Nanobody variants against a Streptomyces anti-sigma factor antagonist

The nanobody covered a mostly helical surface of the Streptomyces anti-sigma factor antagonist, where hydrophobic side chains lay among polar and charged ones. All structures and binding effects described here were predicted by computation rather than measured.

Target: MNPLAARGPHRVTLATRADCTVITLTGDMDLDHVGPLRTALQEACAAPTAPERVVIDLSRLDFCDSAGLNALLHARSLCEQHRRTLTLTDPGPQFYRLLRITGTDALFDLSYPGTPDGSPDAAR

Starting nanobody: EVQLVESGGGLVQPGGSLRLSCAASGRTFSIYAMAWYRQAPGKGRELVAGIKRDGSTSYADSVKGRFTISRDNAKNTLYLQMNSLRPEDTAVYYCAAFDFDVGGGYGGLEYLLYYWGQGTLVTVSS

Modelled complex:
Amino acid sequence: MNPLAARGPHRVTLATRADCTVITLTGDMDLDHVGPLRTALQEACAAPTAPERVVIDLSRLDFCDSAGLNALLHARSLCEQHRRTLTLTDPGPQFYRLLRITGTDALFDLSYPGTPDGSPDAAR
Amino acid sequence: EVQLVESGGGLVQPGGSLRLSCAASGRTFSIYAMAWYRQAPGKGRELVAGIKRDGSTSYADSVKGRFTISRDNAKNTLYLQMNSLRPEDTAVYYCAAFDFDVGGGYGGLEYLLYYWGQGTLVTVSS
Repeated sequence: MNPLAARGPHRVTLATRADCTVITLTGDMDLDHVGPLRTALQEACAAPTAPERVVIDLSRLDFCDSAGLNALLHARSLCEQHRRTLTLTDPGPQFYRLLRITGTDALFDLSYPGTPDGSPDAAR
Repeated sequence: EVQLVESGGGLVQPGGSLRLSCAASGRTFSIYAMAWYRQAPGKGRELVAGIKRDGSTSYADSVKGRFTISRDNAKNTLYLQMNSLRPEDTAVYYCAAFDFDVGGGYGGLEYLLYYWGQGTLVTVSS
């Protein structure tokens, strides 16, 4: 299927920092686009020398549905299996509503960089 | 395991109203959180409204105050009452159900079961 939602490039990028691996999601995270995320998570979690912290940056994520959420739930399991921690940063309002509706919001460590305490209640 | 069938779509003038229905097959309807999504031509899908198992609701800003999600567990039916319709509400509307509630605790589950309907078309045009 060729999704019309590809307004810009859908991409998953991985960058290794001194104390974390950052995976950035751009565009849509749905059934057609979860494969690259799964690959990036395997690289971030499975390499013995990879940092303990894995961060998924959601600031450029335009849409996430239940398939995308399921991929993020699997990310929790994969990180736990490899003794990594997982943080989701800058979730947008649509994504946060999906977490609330499904009751999965308490399963994730959510962060908003640049706020004094990292609280999501400062979200605009 | 569960099937969702939407109905109630159609052609309506701006300012009009429609009520969408989503009939679910199955006797465990009450255990699902449910939502309505929509997809306009050439656009990505948008989460429009959701209802949790406990009945609490949430809405996208674009529809808040105009749309009302509700459910009737005795009839296994989810509804979306859409008022004050605008041309930008034109889309295929999809019902979705999520299986997270397995008797009072599923926070350790690593898998979300989910189901989609086939959609119903709403066209808002003069």

Numbering is sequential along each chain, with no antibody scheme, and residues are the binder's unless labelled as the target's. Each round mutated the reference, meaning the best design up to that point.

Round 1. S58→N + E110→P + Y111→F was set against the starting design, and its predicted binding was about the same. In CDR2, N58 settled more closely against target R97 and I101. In CDR3, position 110 stayed peripheral, while F111 gave up tyrosine's packing on target N70 and H74. Framework R45 also lost its salt bridges to target D30 and D65. Gains and losses may have cancelled, and the reference stayed.

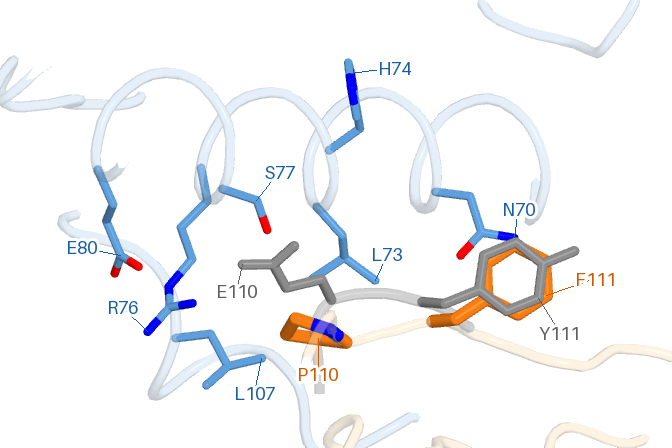
E110→P and Y111→F near target N70, L73, H74 and S77, with old side chains gray, new ones orange and target residues blue. Here and below, any dashes link polar atoms that lie close in one sampled model; the discussion ignores those that don't recur across predictions.

Round 2. G50→V + L112→F + Y114→F was expected to weaken the complex greatly. In CDR3, L112 had rested on target S66 and L69, with a backbone hydrogen bond to target N70, and Y114 had lain against target S66 and A67. G50 in CDR2 had only grazed target I101. The variant could not be placed reliably, so crowding at 50 or 112 remained a conjecture.

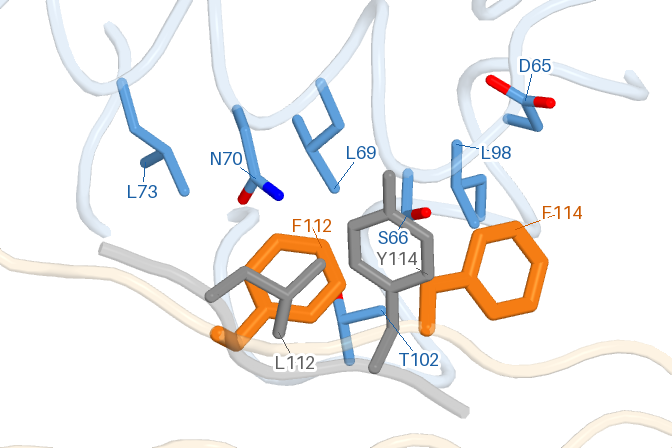
L112→F and Y114→F beside target S66, L69 and N70.

Round 3. For G50→A + F98→V, the predicted call was sharply reduced binding. The ring of F98 in CDR3 had spanned target S66, I101 and T102, a reach that valine probably could not match. No dependable bound structure emerged, and the methyl group added at 50 may also have contributed.

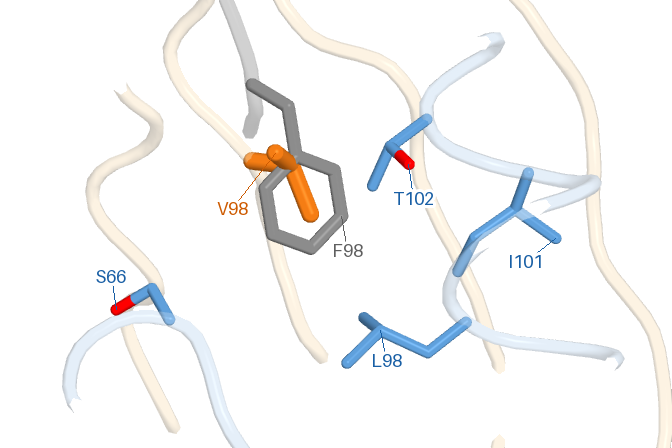
F98→V with target S66, L98, I101 and T102.

Round 4. Taken together, Y111→N + L112→Y appeared to disfavor modelled binding strongly. These neighbours had covered target S66, L69, N70 and H74. Removing one ring and adding another next door plausibly spoiled the fit along that helix, although the new arrangement was too uncertain to inspect.

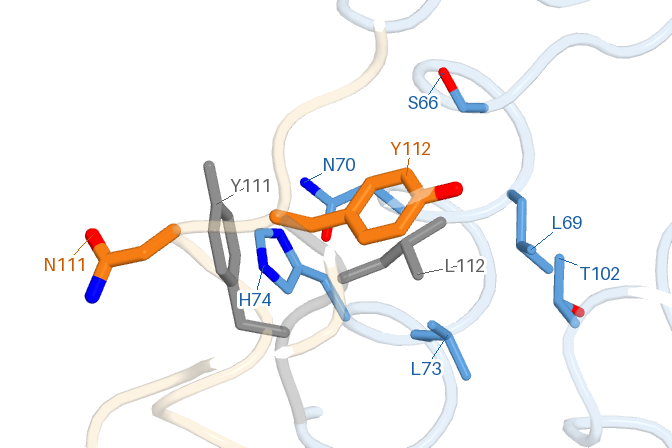
Y111→N and L112→Y along target S66, L69, N70 and H74.

Round 5. A33→M + L112→S was compared with the reference, and its computed binding was far inferior. A33 in CDR1 had sat against target I101, perhaps leaving little room for methionine, and serine would offer target L69 much less hydrophobic surface than leucine. Either could explain the absence of a credible binding mode.

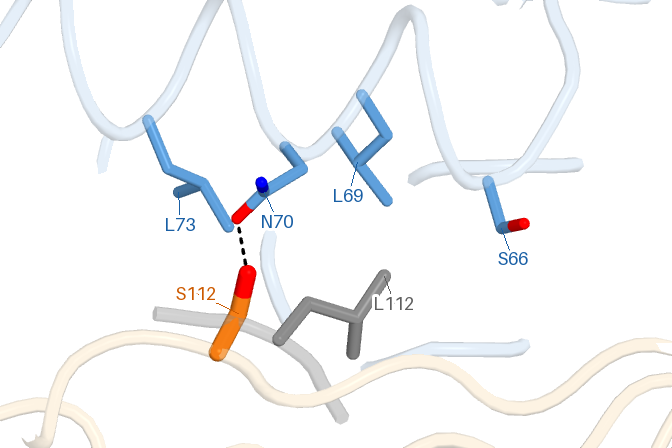
L112→S facing target S66, L69, N70 and L73.

Round 6. F98→K + F100→Y was predicted to destabilize the complex severely, and its geometry was unresolved. Lysine put a charge where a ring had met target I101 and T102, and burying an unpaired charge is usually costly. F100 in CDR3 had touched target L73 and T104; the effect of adding a hydroxyl there could not be separated out.

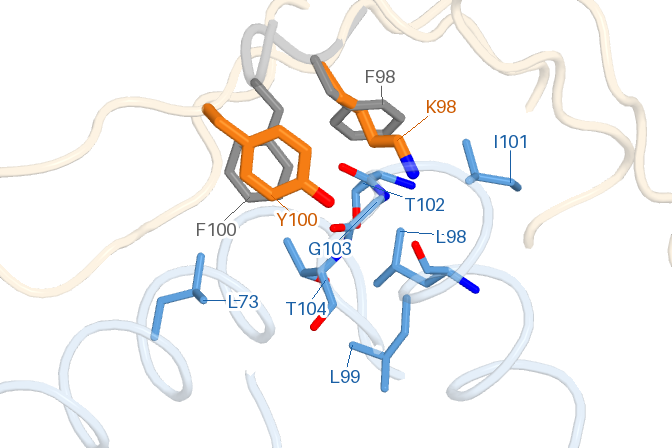
F98→K and F100→Y, laid onto the earlier design's pose, near target L73, I101, T102 and T104.

Round 7. Next came G107→A + L112→W, for which the prediction was much poorer binding. G107 in CDR3 had made no lasting target contact, though glycine may have helped the loop turn. Tryptophan may have fitted badly into leucine's place by target S66 and L69, but there was no trustworthy complex to check.

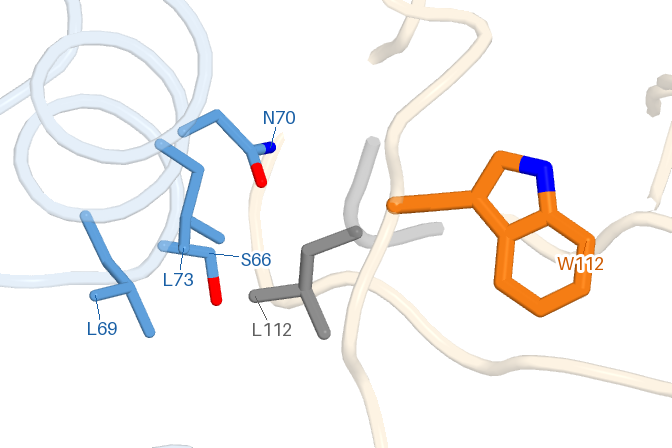
L112→W next to target S66, L69, N70 and L73.

Round 8. As a set, F98→A + E110→T + Y111→S appeared highly unfavorable to predicted binding. It removed the ring on target I101 and T102 and the ring on target N70 and H74, whereas E110 had only brushed the surface. Lost aromatic packing was a likely reason that the binder found no convincing orientation.

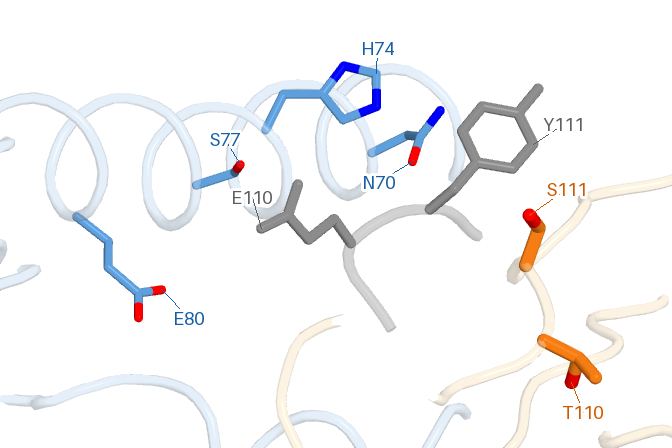
E110→T and Y111→S, laid onto the earlier design's pose, with target N70, H74 and S77.

Round 9. S58→P + Y114→N was weighed against the reference, and its modelled binding was far worse, with no reliable placement. Proline could have distorted the backbone near target R97, while asparagine removed the ring lying on target S66 and A67. The starting design remained the reference.

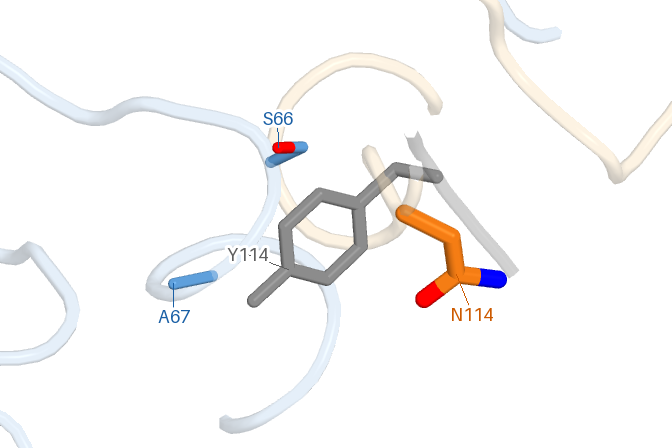
Y114→N, laid onto the earlier design's pose, beside target S66 and A67.

Round 10. S58→D + V102→P was expected to strengthen the complex. Where serine had hardly reached the target, D58 packed against target R97 and formed salt bridges with target R97 and R100. The backbone hydrogen bond to target R97 passed from L47 to Y59, and K52 no longer held its positive charge near target R100. Charge pairing seemed the likeliest cause, although P102, like valine without steady contacts, might have stiffened CDR3. Both mutations were carried forward.

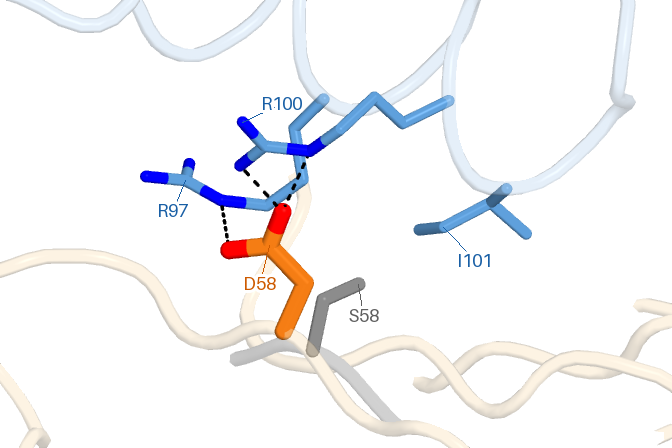
S58→D with target R97, R100 and I101.

Round 11. For Y59→S + F98→W, the predicted call was enhanced binding. S59 in CDR2 kept the backbone hydrogen bond to target R97. W98 stayed on target I101 and T102 and traded packing on target L98 for a hydrogen bond to target S66, which phenylalanine's ring cannot supply. Y32 reached target T102 and L112 reached target L73, while F100 left target L73 and T104. Neither mutation could be credited alone, and both entered the reference.

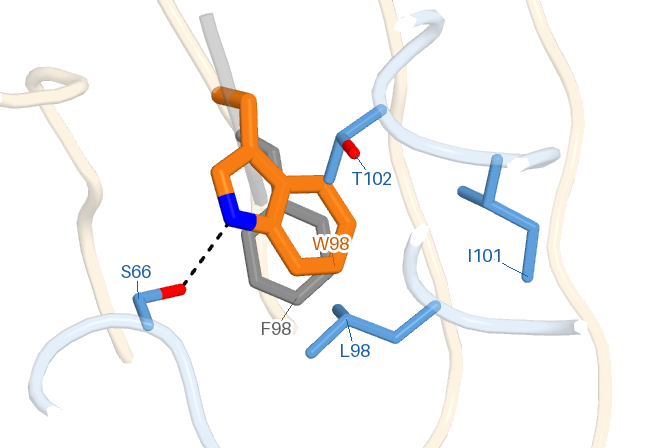
F98→W among target S66, L98, I101 and T102.

Round 12. Together, K52→T + W98→F + Y114→Q appeared to favor computed binding. In CDR2, T52 exchanged lysine's hydrogen bond to the target R100 backbone for packing on target I101, removing a positive charge near the target's arginines. The restored F98 regained target L98 but lost the hydrogen bond to target S66. Q114 bonded to both the side chain and backbone of that serine, perhaps taking over tryptophan's polar role. This variant became the reference.

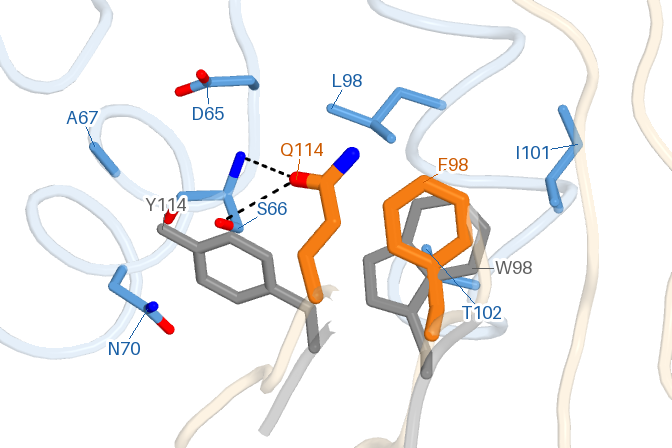
W98→F and Y114→Q around target S66, A67, L98 and I101.

Round 13. D58→L + L112→D was set against the new reference, and its predicted binding was inferior. L58 lay on target R100 and I101 but forfeited the salt bridge to target R97. D112 only skimmed the surface, losing leucine's packing on target S66 and T102 and its backbone hydrogen bond to target N70. The binder shifted, and S59 lost its bond to target R97. Each side chain seemed better suited to its previous site, and the swap was dropped.

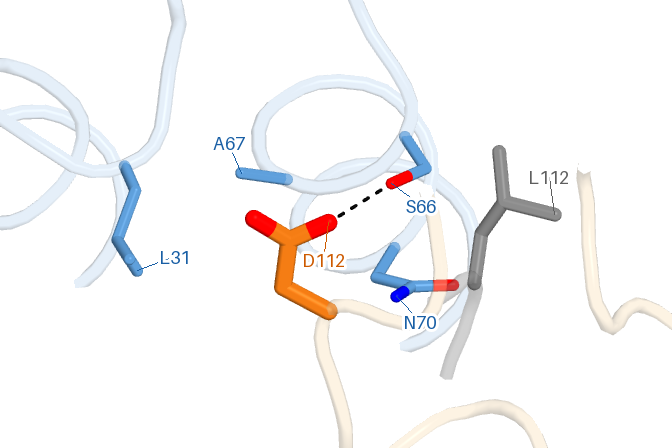
L112→D near target L31, S66, A67 and N70, with the old binder laid onto the new pose.

Round 14. T52→I + F98→W + F100→W was expected to weaken the complex. I52 and W98 kept their predecessors' partners, but W100 lost phenylalanine's hold on target L73, T104 and L107. The binder moved, and L112 came off target S66. Since W98 had been part of an earlier improvement, W100 or the combined bulk was the likelier problem. The reference stood.

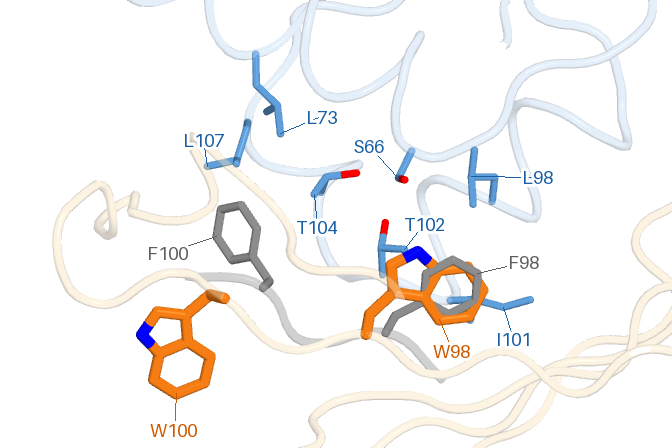
F98→W and F100→W with target L73, L98, I101, T104 and L107.

Round 15. D58→N + D101→E + Y111→F drew a prediction of reduced binding. Neutral N58 lay against target R97 and I101 without aspartate's salt bridge, the most plausible cost. Position 101 in CDR3 had no stable contact before or after, and F111 still met target N70, although F100 slipped off target L73. These mutations were not kept.

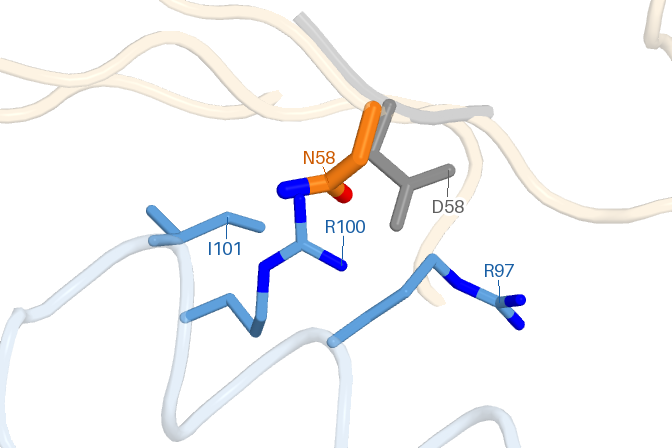
D58→N beside target R97, R100 and I101.

The best design was that of round 12, which differed from the start by K52→T + S58→D + Y59→S + V102→P + Y114→Q. Its predicted binding was far better than the start's, and its interface was modelled with confidence.

Final nanobody: EVQLVESGGGLVQPGGSLRLSCAASGRTFSIYAMAWYRQAPGKGRELVAGITRDGSTDSADSVKGRFTISRDNAKNTLYLQMNSLRPEDTAVYYCAAFDFDPGGGYGGLEYLLQYWGQGTLVTVSS

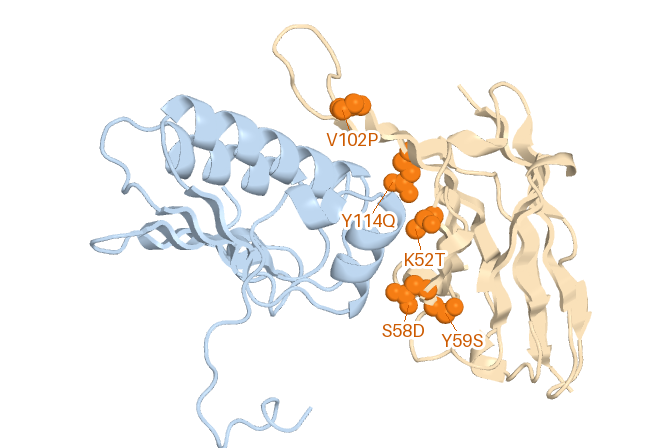
The whole final complex, with the target pale blue, the binder pale orange and side chains that differ from the start as orange spheres.

Overall, the predictions favored a hydrophobic core of moderate bulk. It comprised an aromatic ring at 98 over target I101 and T102, phenylalanine at 100 by target L73, T104 and L107, and leucine at 112 by target S66 and N70. Small A33 and T52 and framework L47 surrounded target I101, while framework Y37 and R45 covered target F63. Around that core, the favored partners were aspartate at 58 for target R97 and a hydrogen-bonding glutamine at 114 for target S66.

The predictions argued against small or charged residues at 98, larger rings at 100, replacing G50 or L112, and removing the acid at 58. Every round combined mutations, so these preferences for individual positions remained inferences.